# Fitting a nanobody to a copper chaperone

The target is a copper chaperone from Leptospira wolffii, and the sequence used here may represent just one domain of the protein. The binding site centers on a helix that mixes charged and nonpolar side chains, along with the loops beside it.

Target sequence: MYELILEGMTCSHCAKTVEKAVLSAEPSSKPSVDLDTQKVTVDNGDIEKISQAIEDSGYSVVSTRKL

The binder is a nanobody of 121 residues, numbered sequentially along the chain rather than by an antibody scheme.

Starting nanobody: QVQLQESGGGLEQPGGSLRLSCATSGVTGSIFYIGWYRQAPGKQRELVATFAATGTAIYADFVEGRFTISRDNAKNTVYLQMNGLRPEDTAVYYCHAVIDDDEADKLEHYWGQGTQVTVSS

Here is the predicted structure of the unmutated complex.
């Protein structure tokens, strides 16, 4: 389980865009996006690949940690 | 409302074959992923095969070329052809859809009820 803290995720469509980015990078992952805290949790996957996909979608990954 | 109905499960011998079907209805948005997961007793549900929106088929490594996912858009049905069955393929197989509905704030996930596949040892 990983937690990513993002920056710039300010709208409801932002959350869906981030969810799509994570799923495109890791099709078997289960992302959960929280707009209020700017956090994404992912149950599994390559965190570098996920981070890159999120950034390619227009959002900054500020930090990641393993939960 | 979205409905996924699986069929085609059963009991097979090692090396045998089964074909699973998933009939879909009620889809109001775009399909982002459509495919199959499985869950063996005491294990977590795991991806078997899925179609991306691009039409690309994605398979888990354990499939090793034994299973083939296909789709008949005219019948709104997704198939999983399972060849070379092994005892470790024994599981409940679930149809899974990820729908991008323009009216929704997040991706919508739908699951079927599951169909049992049993491969005797």
């Amino acid at each position: 389980m990983y937690e990513l803290i993002l920056e710039g995720m300010t709208c409801s469509h932002c959350a869906k865009t981030v969810e799509k980015a994570v799923l495109s990078a890791e099709p078997s992952s289960k992302p959960s996006v929280d707009l209020d805290t700017q956090k994404v949790t992912v149950d599994n996957g390559d965190i570098e690949k996920i981070s890159q996909a999120i950034e390619d979608s227009g959002y900054s990954v500020v930090s990641t940690r393993k939960l | 409302q979205v409905q996924l109905q699986e069929s085609g499960g059963g009991l097979e011998q090692p090396g045998g074959s089964l074909r699973l079907s998933c009939a879909t209805s009620g889809v109001t948005g775009s399909i982002f992923y459509i495919g199959w997961y499985r869950q063996a007793p005491g294990k977590q549900r795991e991806l078997v095969a899925t179609f991306a929106a691009t039409g690309t088929a994605i398979y888990a490594d354990f499939v090793e070329g034994r299973f083939t996912i296909s789709r008949d858009n005219a019948k709104n049905t997704v198939y999983l052809q399972m060849n070379g069955l092994r005892p470790e393929d024994t599981a409940v197989y679930y149809c899974h859809a990820v729908i991008d509905d323009d009216e929704a704030d997040k991706l919508e996930h739908y699951w079927g009820q599951g169909t049992q596949v049993t491969v005797s040892s």

At the outset, the nanobody's CDR3 loop lies along the target's Ser12, Lys16, Glu19 and Lys20. Phe32 and Tyr33 of CDR1 meet the target's Leu23, while Tyr33, CDR2's Ile58 and the framework's Leu47 rest against the target loop holding Pro27 and Ser28.

All the structures and binding outcomes here are computer predictions, not measurements. Each variant is built on the current lead, the best design so far, and compared with it. Replacements are always in the nanobody.

## Phenylalanine in place of Asp100 and Leu107

With phenylalanine in place of both Asp100 and Leu107, predicted binding comes out far weaker than for the starting design. The model no longer finds a convincing way to dock the nanobody.

In the lead, Asp100 forms salt bridges with the target's Lys16 and Lys20. Leu107, also in CDR3, lies against those lysines and Glu19, and makes a backbone hydrogen bond to Glu19. The replacements remove a negative charge and add bulky rings, and either could be responsible.

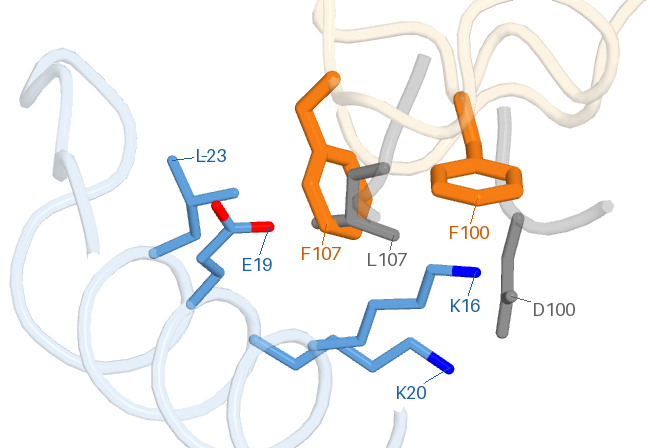
Phenylalanine in place of Asp100 and Leu107 near the target's Lys16, Glu19, Lys20 and Leu23, with old side chains gray, new ones orange and target residues blue. Dashes in these pictures mark polar contacts in a single prediction; the discussion ignores those that don't recur across predictions.

## Glutamine in place of Asp105

In simulations of the complex, the variant with glutamine in place of Asp105 is predicted to bind about as favorably as the current lead. This CDR3 residue touches the target's Ser12 before and after, so its charge seems dispensable here. The starting design remains the lead.

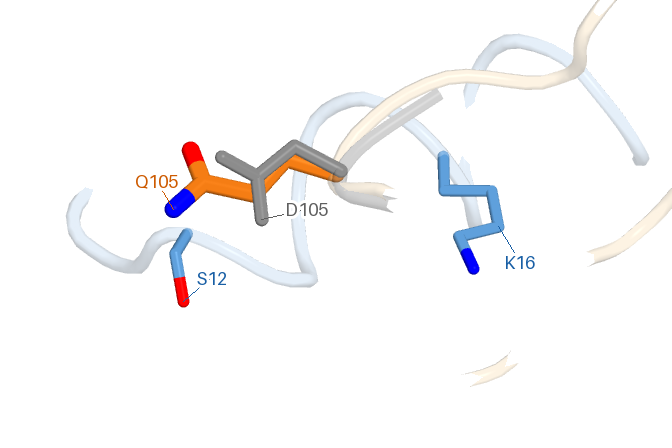
Glutamine in place of Asp105, with the target's Ser12 and Lys16.

## Asparagine in place of Leu107

Once asparagine takes the place of Leu107, the nanobody is predicted to be a far weaker binder, with no dependable docked arrangement.

Asparagine is close to leucine in size, but polar. Although the target's Lys16, Glu19 and Lys20 are charged at their tips, their stems are hydrocarbon. Leucine probably suits this spot because it covers those stems, which an amide would do poorly.

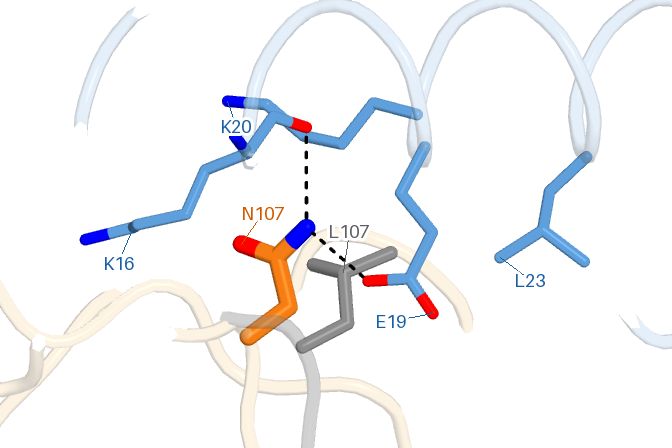
Asparagine in place of Leu107, beside the target's Lys16, Glu19, Lys20 and Leu23.

## Glutamate in place of Val98, glycine in place of Ala104

The computed consequence of glutamate in place of Val98 and glycine in place of Ala104 is greatly weakened binding. No reliable complex emerges.

In the lead, Val98 only grazes the target's Leu23, and Ala104 makes a backbone hydrogen bond to Lys16. Glutamate may put a charge in nonpolar surroundings, while glycine may loosen CDR3. This variant cannot separate the two effects.

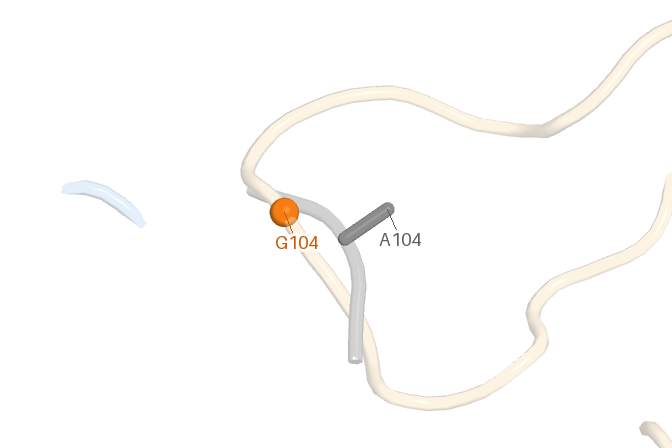
Glycine in place of Ala104, with no target residue near enough to draw.

## Glutamate in place of Val98, threonine in place of Asp105

With glutamate in place of Val98 and threonine in place of Asp105, modelled binding comes out far weaker than for the current lead, again without a trustworthy pose.

Asp105 has already given way to glutamine without harm, so suspicion falls on Glu98, which this variant shares with the previous one. That remains an inference, since threonine's branched side chain could also disturb the loop near the target's Ser12.

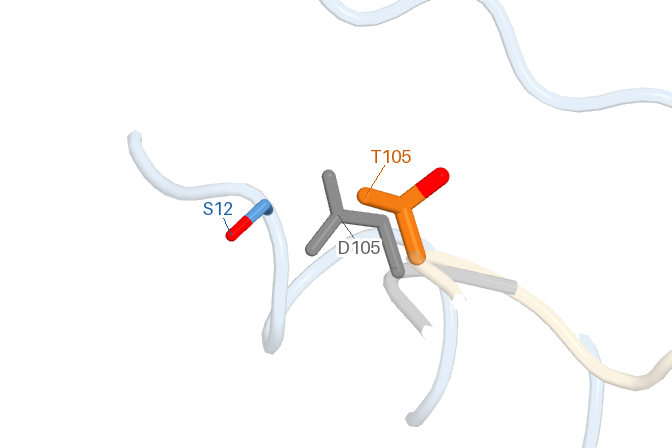
Threonine in place of Asp105 near the target's Ser12, with the variant laid onto the earlier design's pose.

## Phenylalanine in place of Lys106

In simulations, the variant with phenylalanine in place of Lys106 is predicted to bind more favorably than the current lead.

The lysine, in CDR3, only brushes the target's Lys16 and Glu19. Phenylalanine settles against Ala15 and Glu19 on the helix and reaches Val33 on a nearby strand. A broad, rigid ring probably buries this partly nonpolar patch better than a flexible, charged chain can. This variant becomes the lead.

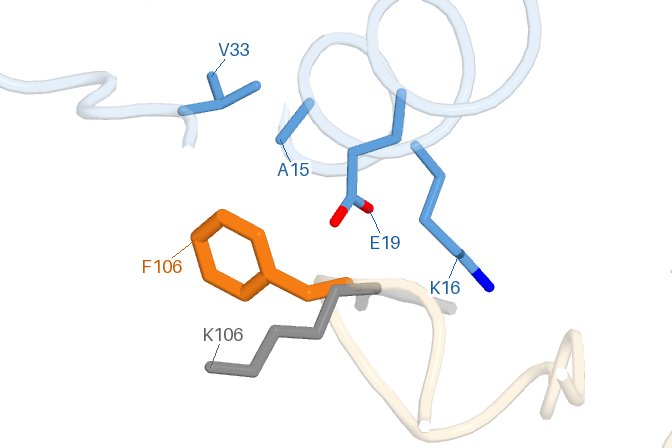
Phenylalanine in place of Lys106, with the target's Ala15, Lys16, Glu19 and Val33.

## Valine in place of Asp101, leucine in place of Phe106

Once valine stands in place of Asp101 and leucine in place of Phe106, the nanobody is expected to be a weaker binder.

Val101 keeps the backbone hydrogen bond to the target's Lys16. Leu106 still touches Ala15 but loses Glu19 and Val33, and a new hydrogen bond from the nanobody's His109 to Glu19 does not make up the difference. Leucine's shorter reach is a plausible cause, though valine may contribute.

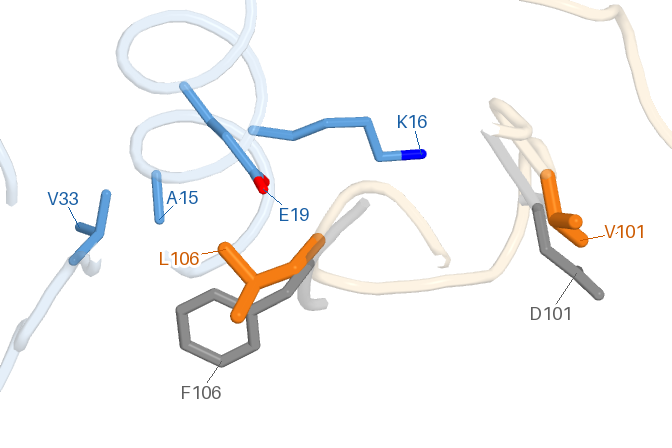
Leucine in place of Phe106 and valine in place of Asp101, with the target's Ala15, Lys16, Glu19 and Val33.

## Tyrosine in place of Asp100

The predicted consequence of tyrosine in place of Asp100 is greatly weakened binding, and the nanobody has no well-defined position on the target.

This time position 100 changes alone. Tyrosine cannot form aspartate's salt bridges with the target's Lys16 and Lys20, and it needs much more room. Together with the earlier phenylalanine variant, this suggests that the lysine pair favors a compact, negatively charged partner.

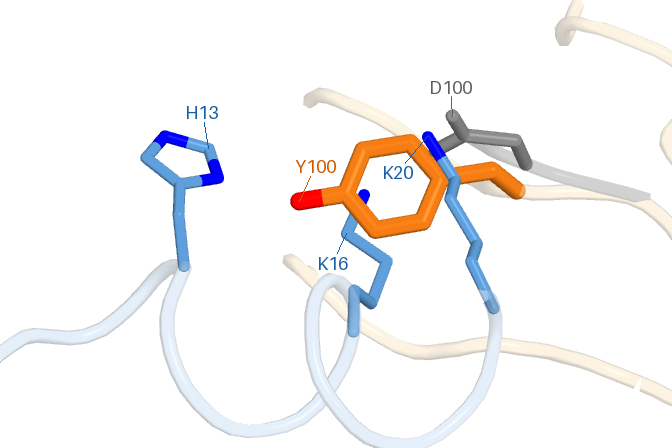
Tyrosine in place of Asp100 near the target's His13, Lys16 and Lys20, with the variant laid onto the earlier design's pose.

## Glutamine in place of Asp105, alongside Phe106

With glutamine in place of Asp105, predicted binding comes out stronger than for the current lead.

In this lead, Asp105 makes only glancing contact with the target's Ser12, Ala15 and Lys16, whereas the longer glutamine reaches Leu35. The same replacement made no clear difference next to Lys106, so Phe106 may position the loop in a way that lets glutamine's length count. A replacement's value can depend on its neighbors. The lead now carries Gln105 and Phe106.

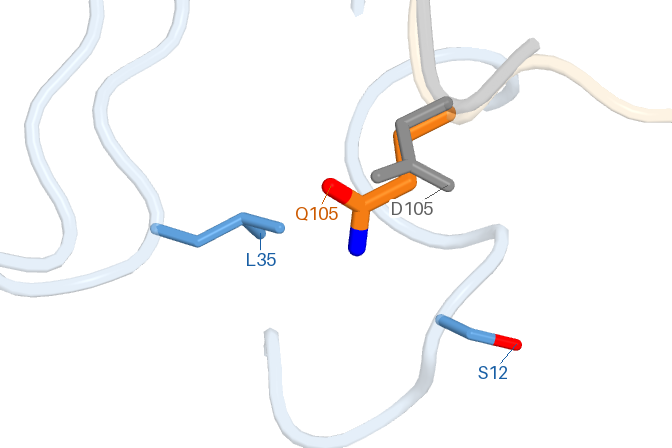
Glutamine in place of Asp105, with the target's Ser12 and Leu35.

## Aspartate in place of Thr54

In simulations, the variant with aspartate in place of Thr54 is expected to bind about as favorably as the current lead. Neither residue at this CDR2 position makes lasting contact with the target, so the added charge likely has nothing to act on. Thr54 stays.

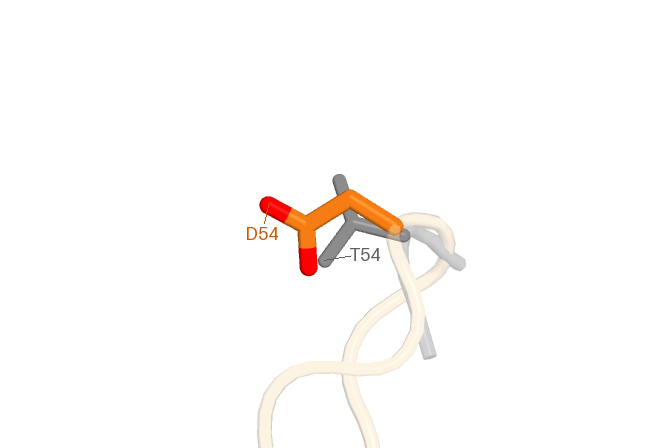
Aspartate in place of Thr54, with no target residue within drawing range.

## Serine in place of Gly29

Once serine takes the place of Gly29, the modelled nanobody is neither a clearly tighter nor a clearly weaker binder. This CDR1 position has no consistent target contact either way. Elsewhere, the nanobody's Leu47 gains contact with the target's Pro27, without evident benefit. The lead is unchanged.

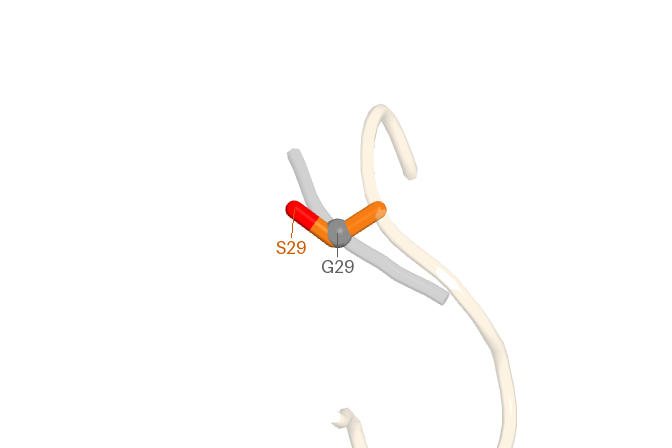
Serine in place of Gly29, with no target residue close enough to show.

## Leucine in place of Val98

The computed consequence of leucine in place of Val98 is essentially preserved binding. Like valine, leucine only skims the target's Leu23. The position evidently has room for a somewhat larger nonpolar residue, but the lead keeps valine.

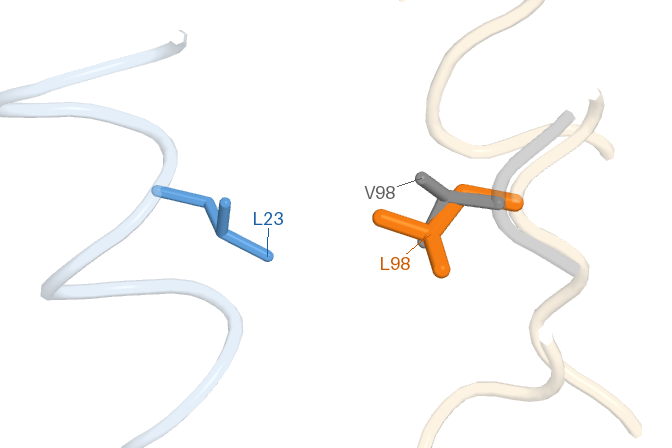
Leucine in place of Val98, near the target's Leu23.

## Aspartate in place of Phe106

With aspartate in place of Phe106, predicted binding comes out far weaker than for the current lead.

The ring's contacts with the target's Ala15, Glu19 and Val33 disappear, and a negative charge now sits close to the negative Glu19. Lost packing and electrostatic repulsion probably add up.

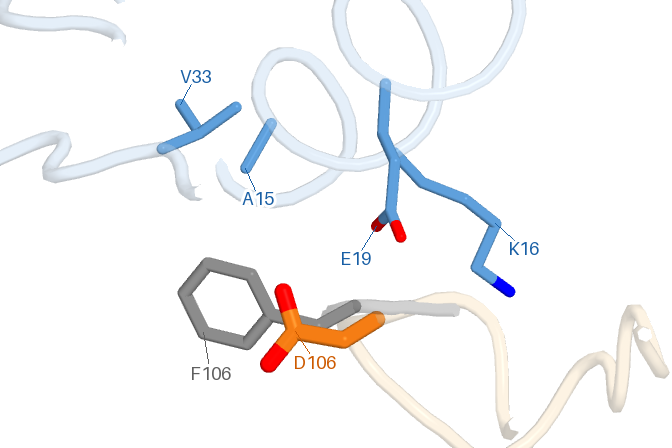
Aspartate in place of Phe106, with the target's Ala15, Lys16, Glu19 and Val33.

## Glutamine in place of Asp101

In simulations, the variant with glutamine in place of Asp101 is predicted to bind about as favorably as the current lead, which keeps its aspartate.

The backbone hydrogen bond to the target's Lys16 survives, as it did with valine. Asp100 and Asp101 thus appear to have different jobs: the first works through its side chain, the second mainly through its backbone.

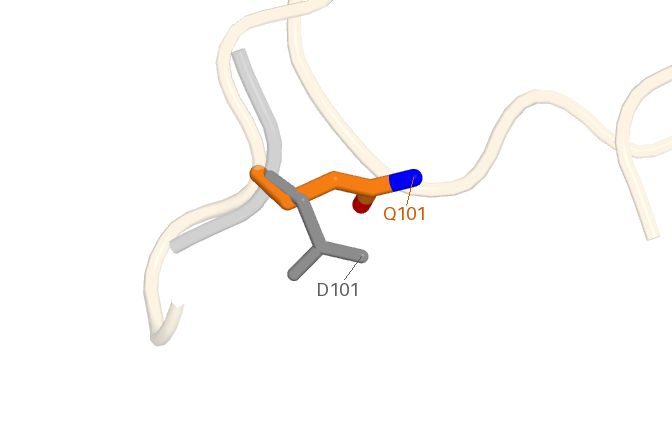
Glutamine in place of Asp101, with no target residue near enough to draw.

## Leucine in place of Phe32, alanine in place of Phe106

Once leucine stands in place of Phe32 and alanine in place of Phe106, the nanobody is predicted to be a far weaker binder, and the model cannot place it with confidence.

In the lead, Phe32 covers the target's Lys20 and Leu23, while Phe106 covers Ala15, Glu19 and Val33. Shrinking both likely strips packing from separate parts of the interface. The result fits the other changes at position 106, but leaves Phe32's own importance unresolved.

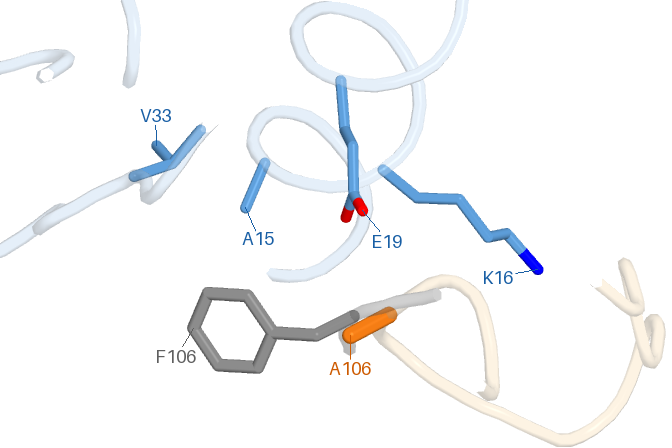
Alanine in place of Phe106, with the target's Ala15, Lys16, Glu19 and Val33.

## Isoleucine in place of Leu107

The modelled consequence of isoleucine in place of Leu107 is weakened binding.

The contacts do not explain this. Isoleucine still lies against the target's Lys16, Glu19 and Lys20 and keeps the backbone hydrogen bond to Glu19, and the nanobody's His109 even gains contact with the target's Lys30. Isoleucine branches closer to the backbone, so it may fit less comfortably. Shape seems to matter here as well as nonpolar character.

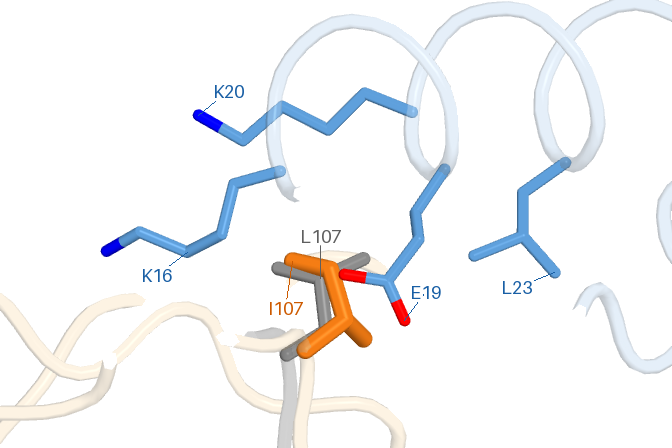
Isoleucine in place of Leu107, beside the target's Lys16, Glu19, Lys20 and Leu23.

## Serine in place of Gly29, isoleucine in place of Val98

With serine in place of Gly29 and isoleucine in place of Val98, predicted binding comes out stronger than for the current lead.

Ser29 has no steady target contact, and Ile98 only grazes Leu23. The gains lie elsewhere: the nanobody's Asp102 and Ala104 form backbone hydrogen bonds to the target's His13, and Leu47 again meets Pro27. This hints at a subtle repositioning of CDR3. Serine alone made no clear difference, but isoleucine is never tested alone, so the benefit could come from isoleucine or from the pair. Both are carried forward.

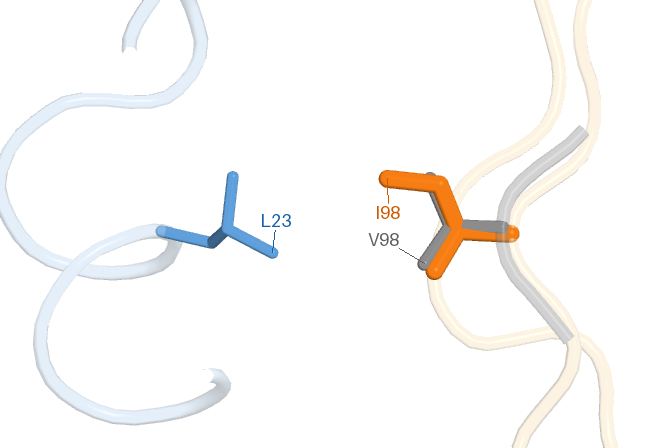
Isoleucine in place of Val98, near the target's Leu23.

## The resulting design

That variant is the best overall, carrying Ser29, Ile98, Gln105 and Phe106. It is predicted to bind far better than the starting nanobody, and its interface is modelled with confidence.

Final nanobody: QVQLQESGGGLEQPGGSLRLSCATSGVTSSIFYIGWYRQAPGKQRELVATFAATGTAIYADFVEGRFTISRDNAKNTVYLQMNGLRPEDTAVYYCHAIIDDDEAQFLEHYWGQGTQVTVSS

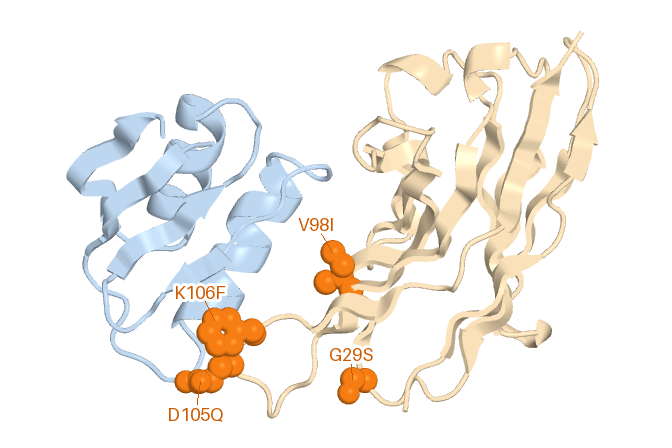
The whole final complex, with the target pale blue, the nanobody pale orange and side chains that differ from the start as orange spheres.

## What this target wants from a binder

The predictions favor a CDR3 that matches both the charges and the hydrocarbon surface of the target's helix. That means aspartate at position 100 for the target's Lys16 and Lys20, leucine at 107 across the stems of Lys16, Glu19 and Lys20, and phenylalanine at 106 over Ala15, Glu19 and Val33. With that ring present, glutamine is preferred at 105, where in the final model it also forms a backbone hydrogen bond with Lys16.

The backbone of nanobody residues 101, 102 and 104 adds hydrogen bonds to the target's His13 and Lys16. Position 98 seems best kept nonpolar, with isoleucine favored in combination with Ser29. The nanobody's Phe32, Tyr33, Leu47 and Ile58 cover the target from Lys20 and Leu23 to Pro27 and Ser28, though none is tested individually.

The predictions argue against an aromatic ring at 100, a small or acidic residue at 106, and asparagine or even isoleucine at 107. Glutamate at 98 is also suspect, although it only appears alongside other replacements.